The target was an NmrA-like domain-containing protein.

Target sequence: MVNLATRTLHALGGWDTQVTVTSPADIGRLTTAIYLHQPRIVNEVVFVAGETTSYRQLAETVERVTQQTFSKAVHTLPALLDQLRTDPDNAMLRYRAAFARGDGVWWPMGDTWNARHHLPTQDIAGWLQAAR

Starting minibinder sequence: DLYGPVKVVVRAAPSGDPDDNIVIVRDPLGGVVGVLVRLSKERLRFEFADPNTPDIEYLVEDFQ

Co-folded model of the target and the binder:
């Protein structure tokens, strides 16, 4: 989806497809919070997510905050499925195809552990500032 | 890089000590995003499976 080093943006499905994004900092912080939570959580699966947006809005935010032009590609589901026919075990293609299906890969924020516990997440702009 | 939504999987270790709980983060497809490692009584490290994402250390005291 976003690669700051190569200045590339990948829309999976289309530009209006939805995606829930989570920063590396939030993954680490929220995982640690879950591990240390009292009473201790054990033998459970806990859902974590940062922000739900469209790929179009993600791209607009990235270019605005960084003040840089990114190269942009869209990966439609039909094109990804064509590529998978010749390379079916490609993990990146399988990942992208999963995100390109239907309305995209997004979760209602009310279903996340972080929202249920009123824990803030880093928005896209905040992640971009930290990634400098 | 940004990640999608994730699942934090917490499993008991054989010791039964919650401080030894096994914590693995997975993407929606079941792939490993990273693991939380307890370094000491006071320190933890989240280790990303992607070598291009730097690991992050935490102090237990910062979480109360």

All structures and binding effects described here were computed rather than measured.

The candidate V9R was predicted to be indistinguishable in affinity from its parent, the starting design. Valine and arginine both lay against target Val45 from the binder's first strand, and neighbouring binder Val10 gained contact with target Ile41. The aliphatic stem of arginine presumably stood in for valine. The replacement was not kept.

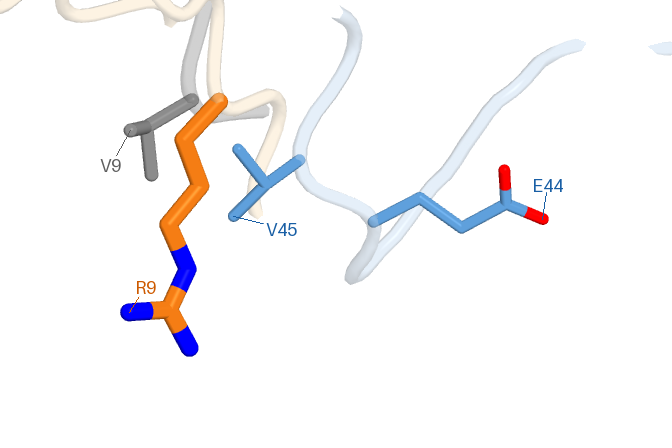
V9R beside target Glu44 and Val45, with the old side chain in gray, the new one in orange and target residues in blue. Each close-up shows one of several predicted models, with close polar atoms joined by dashes; the description keeps to bonds found in a majority of the models.

After T53V, the binder was expected to hold the target about as tightly as the parent, which was retained. This loop position rested on target Pro24 in both designs, suggesting that a hydroxyl and a methyl group served the contact similarly.

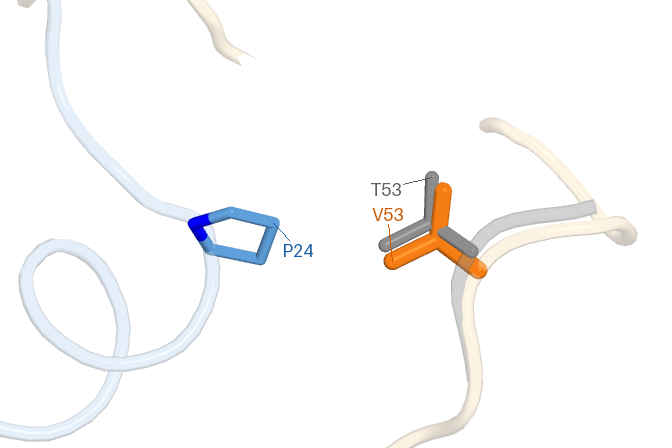
T53V beside target Pro24.

Relative to the parent, F46I/I56V was predicted to bind equally well, and was set aside. In strand 4, binder Phe46 had covered target Ile27, Gly28 and Thr31, whereas isoleucine reached only Gly28. In strand 5, binder Ile56 had merely grazed target Pro24 and Ala25, and valine made no lasting contact. New contacts elsewhere, including binder Val25 with target Ile27, may have compensated.

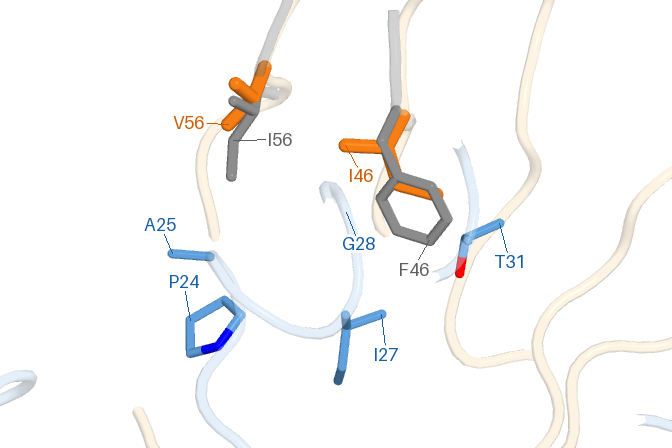
F46I/I56V with target Pro24, Ala25, Ile27, Gly28 and Thr31.

Y58I emerged with much the same predicted affinity as the parent and was not adopted. Binder Tyr58, in strand 5, had lain across target Gly28, Arg29 and Thr32 and hydrogen-bonded to the Arg29 backbone. Isoleucine touched only Thr32, so the ring and its hydrogen bond appeared dispensable.

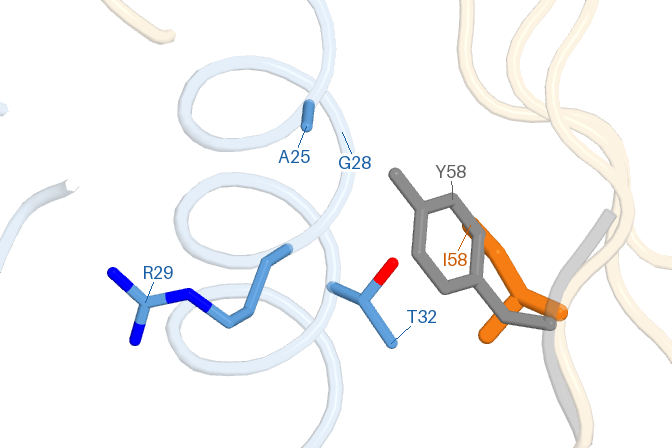
Y58I with target Ala25, Gly28, Arg29 and Thr32.

With L29M, the modelled binder held on about as firmly as the parent, which stayed in place. From a binder loop, leucine had met target Tyr95 and Ala98, while methionine kept only Ala98. The Tyr95 contact seemingly mattered little when another hydrophobic side chain occupied the site.

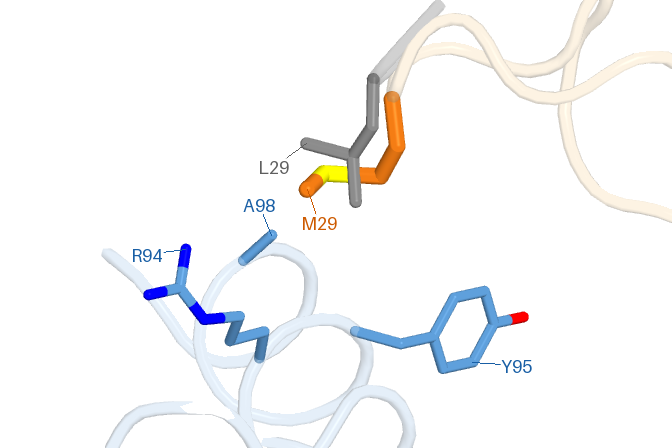
L29M near target Arg94, Tyr95 and Ala98.

Compared with the parent, P28V was computed to bind about the same, and was dropped. Proline in this binder loop had touched target Val105, and valine added Phe99 and Trp107. The loss of proline's backbone rigidity may have offset the wider hydrophobic contact.

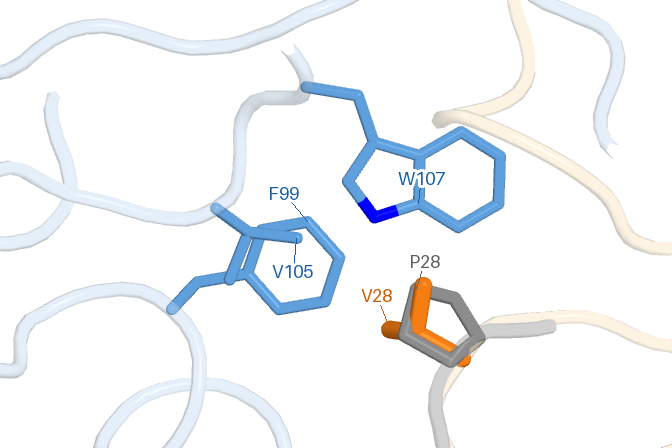
P28V with target Phe99, Val105 and Trp107.

V10K was predicted to be a looser binder than the parent and was rejected. Binder Val10, in strand 1, had sat against target Val42 while its backbone paired with Asn43 and Glu44. Lysine preserved the pairing but left Val42 for target Tyr35 and Ile41, hydrogen-bonding to their backbones. Its positive charge lay near target Arg40, which lost its hydrogen bond to the backbone of binder Pro18. Repulsion plausibly outweighed the new bonds.

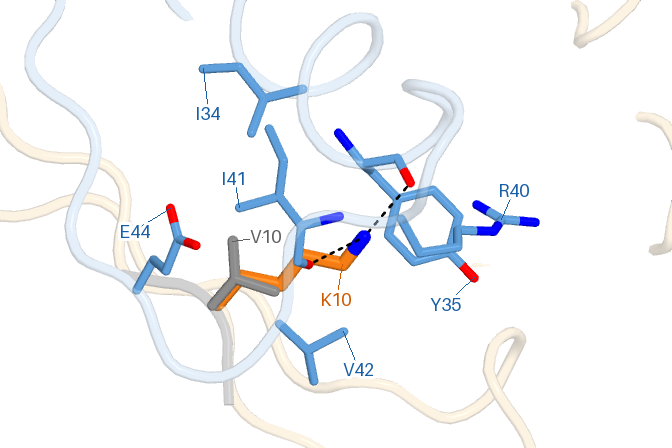
V10K among target Tyr35, Arg40, Ile41 and Val42.

Following F63H, the binder's expected hold was similar to that of the parent, which was kept. Near the binder's C terminus, phenylalanine had contacted Arg29, Thr32, Ala33 and Leu36 of a target helix. The smaller, more polar histidine retained Thr32 and Leu36, and binder Val8 parted from target Thr31. Full coverage of this patch seemed unnecessary.

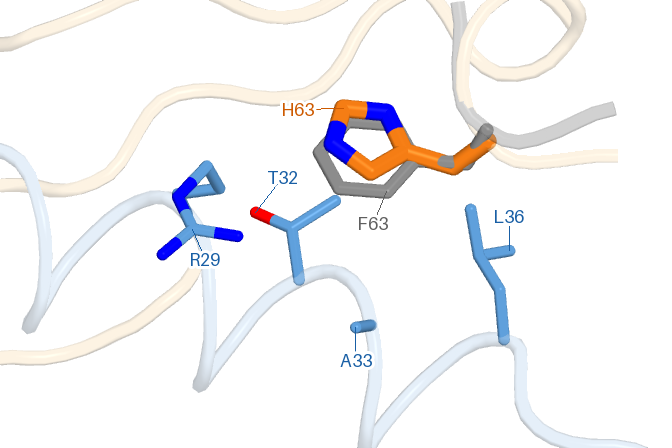
F63H with target Arg29, Thr32, Ala33 and Leu36.

Relative to the parent, V10K/F46S was predicted to bind far worse, and was discarded. The candidate could not be placed reliably on the target, leaving its contacts unknown. Binder Val10 had engaged target Val42, and binder Phe46 the target's Ile27, Gly28 and Thr31. Because V10K alone had cost less, the small polar serine probably added to the damage, at least in this combination.

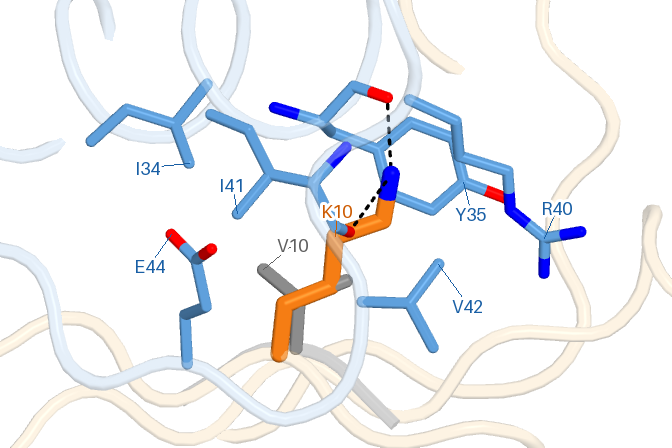
V10K, from V10K/F46S, with target Tyr35, Arg40, Ile41 and Val42.

L2W/V25Y came out level with the parent in predicted binding and went no further. In the binder's N-terminal loop, tryptophan kept leucine's contacts with target Val21, Ser23 and Trp127 and added Thr22, Asp123 and Ile124. In strand 2, tyrosine exchanged valine's contact with target Thr31 for Ile27 and Val48. However, backbone hydrogen bonds from binder Gly4 to target Thr22 and from binder Val6 to target Val48 disappeared, so gains and losses from the added bulk may have cancelled.

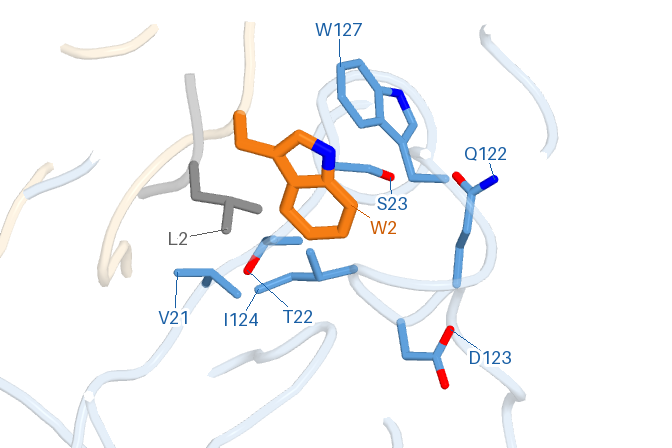
L2W with target Val21, Thr22, Ser23, Asp123, Ile124 and Trp127.

After P5L, the binder was predicted to hold the target more tightly than the parent did. Proline, just before strand 1, had contacted target Thr20, Val105 and Trp107, whereas leucine met Thr20, Phe47 and Trp107. Binder Asn21 also gained a hydrogen bond to the backbone of target Ile41. The longer hydrophobic side chain probably fitted this aromatic patch better, and the candidate became the parent.

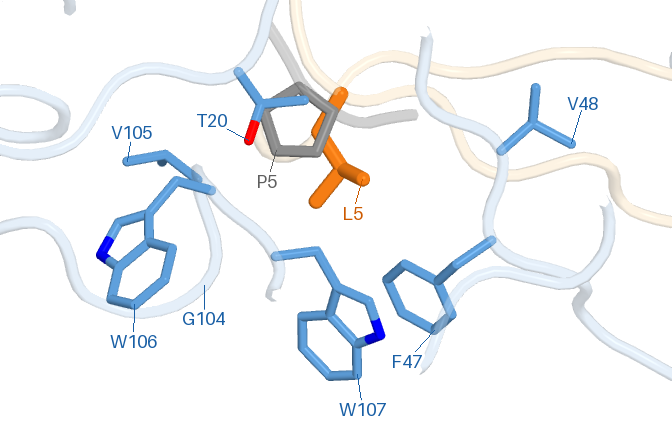
P5L with target Thr20, Phe47, Val105 and Trp107.

Against this new parent, Y58F was computed to bind the same, and was not retained. Phenylalanine preserved tyrosine's packing against target Gly28, Arg29 and Thr32 but lacked the hydroxyl that bonded to the Arg29 backbone. As with Y58I, that bond appeared to contribute little.

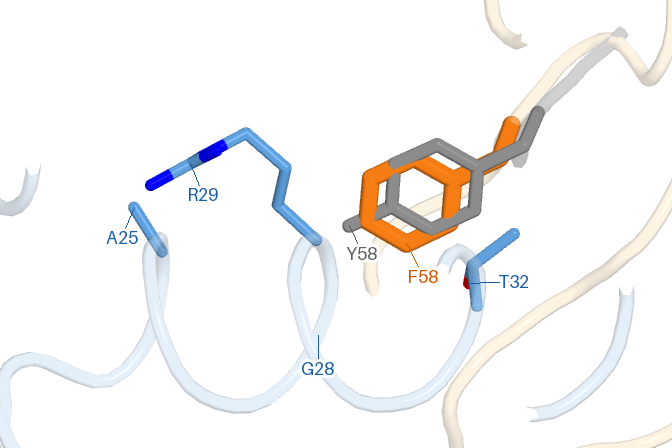
Y58F with target Ala25, Gly28, Arg29 and Thr32.

R11I could not be told apart from the parent in predicted affinity and was left out. In the parent's first strand, arginine only brushed target Val42 and Asn43, and isoleucine likewise skimmed Asn43. Binder Asn21 lost its bond to target Ile41, suggesting that this bond had not been the main benefit of P5L.

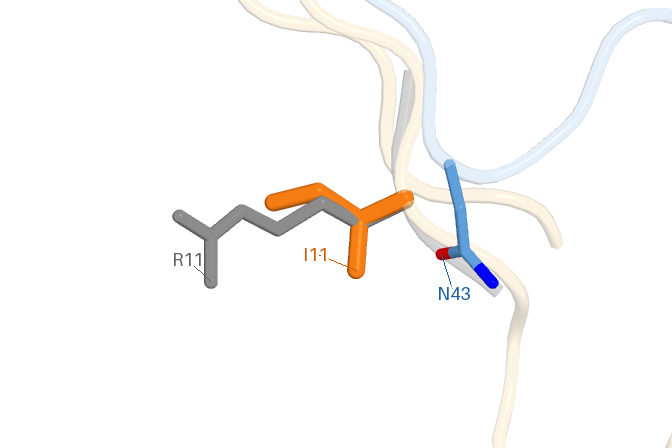
R11I beside target Asn43.

With D1S, the binder was expected to grip the target more tightly than the parent did. Both aspartate and serine at the binder's N terminus made only glancing contact with target Pro24 and Trp127, so the contacts did not explain the result. D1S was carried forward alongside P5L.

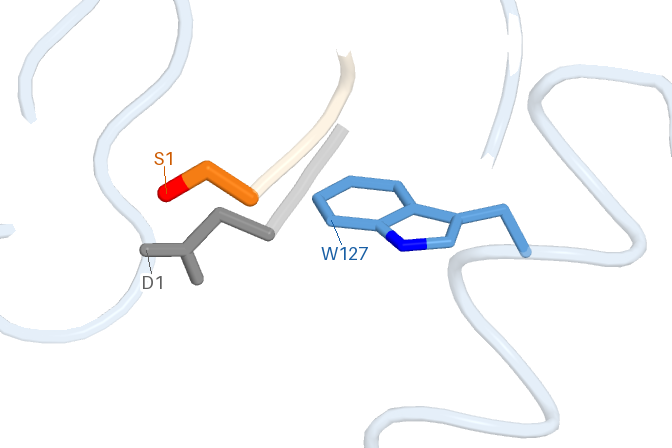
D1S near target Trp127.

Relative to that parent, F46E was predicted to bind far worse, and was rejected. Phenylalanine had covered target Ile27, Gly28 and Thr31, but glutamate found no stable partner on the target. Among other shifts, binder Leu5 lost contact with target Val105, and binder Val8 with target Thr31 and Val48. A carboxylate is costly to bury, and this largely nonpolar helix face probably offered nothing in return.

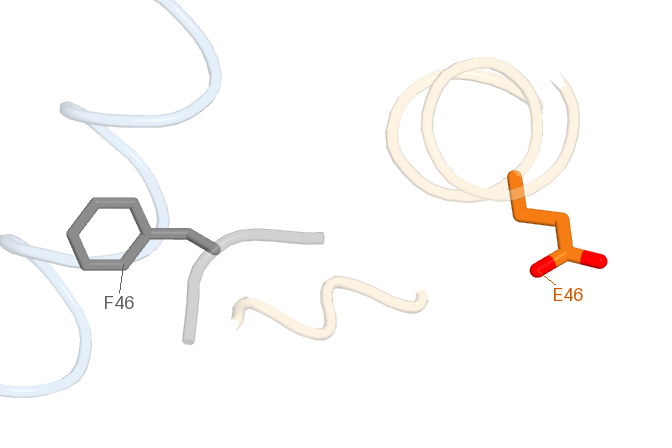
F46E, with the parent binder laid onto the new pose and no target residue near enough to be drawn.

L2A/F48I was modelled as a weaker binder than the parent and was discarded. Binder Leu2 had packed against target Val21, Ser23 and Trp127, and binder Phe48, in strand 4, against target Pro24 and Ile27. Both smaller side chains scarcely reached the target, and binder Phe46 lost contact with target Thr31. Reduced hydrophobic burial was the likely cause, although neither replacement was tested alone.

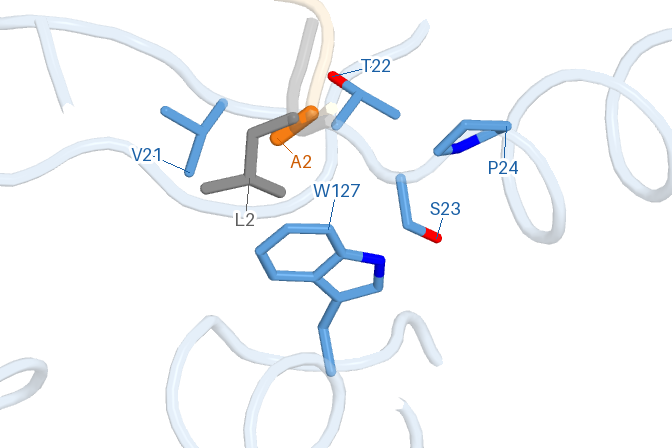
L2A with target Val21, Thr22, Ser23, Pro24 and Trp127.

After V6I/V35T, the predicted hold was tighter than the parent's, and both replacements were carried forward. In strand 1, binder Val6 had touched only target Ile27. Isoleucine added Thr22 and Val48 and restored the starting design's backbone hydrogen bond with Val48, although binder Leu5 lost one with target Thr20. Binder position 35, in strand 3, had no persistent target contact before or after. The contacts pointed to the extra carbon of isoleucine, but no candidate separated the two replacements.

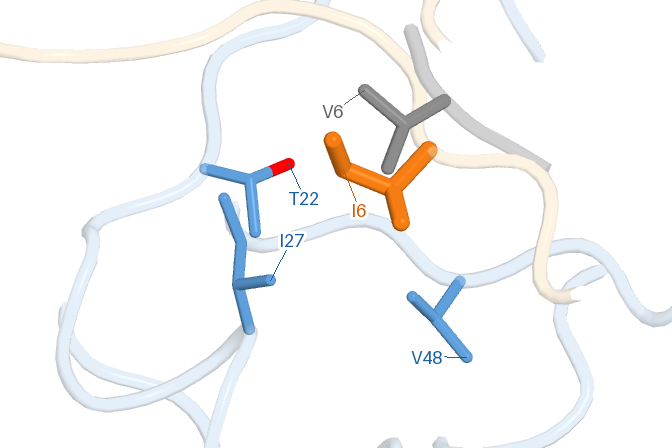
V6I with target Thr22, Ile27 and Val48.

Compared with the updated parent, R38I was predicted to bind about equally, and was not adopted. Arginine in binder strand 3 had both leaned on and hydrogen-bonded to target Tyr35 while lying near target Arg40. Isoleucine kept only the packing, so relief of charge repulsion may have balanced the lost bond.

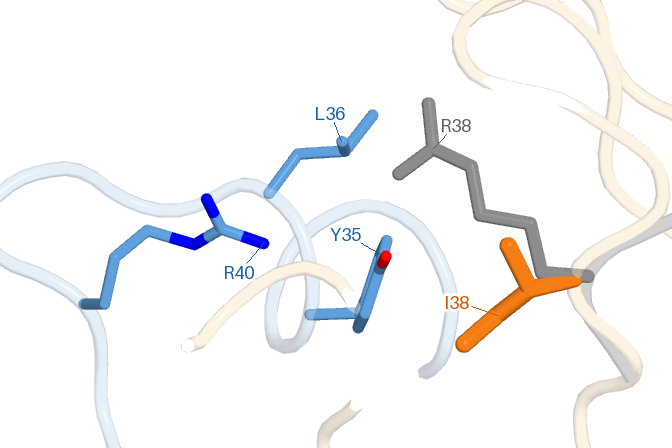
R38I with target Tyr35, Leu36 and Arg40.

The best design overall carried D1S/P5L/V6I/V35T. It was predicted to bind far better than the starting design, through a confidently modelled interface.

Final sequence: SLYGLIKVVVRAAPSGDPDDNIVIVRDPLGGVVGTLVRLSKERLRFEFADPNTPDIEYLVEDFQ

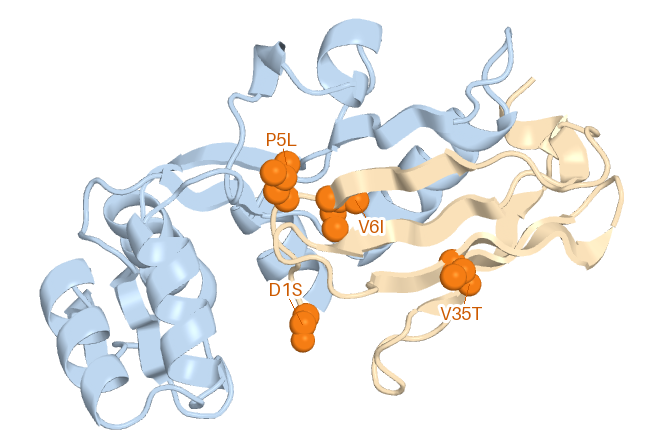
The whole final complex, with the target in pale blue, the binder in pale orange and side chains that differ from the start as orange spheres.

Taken together, the predictions favored a binder whose residues 3, 6, 8 and 10 paired backbone to backbone with target Thr22, Val48, Val46 and Asn43–Glu44, respectively. Along this segment they favored hydrophobic side chains: leucine at position 5 against target Phe47 and Trp107, isoleucine at 6 (tested only with threonine at 35) against Ile27 and Val48, and valine at 10 against Val42. Serine was preferred to aspartate at binder position 1, for reasons that remained unclear. Binder position 46 called for a nonpolar residue facing the target helix around Gly28, and hydrophobic bulk appeared worth keeping at positions 2 and 48. Binder positions 9, 11, 28, 29, 38, 53, 58 and 63 tolerated the replacements tried, and extra contacts alone did not ensure a predicted gain. The predictions disfavored lysine at binder position 10 near target Arg40, a charged or probably a small polar residue at 46, and shrinking positions 2 and 48 together.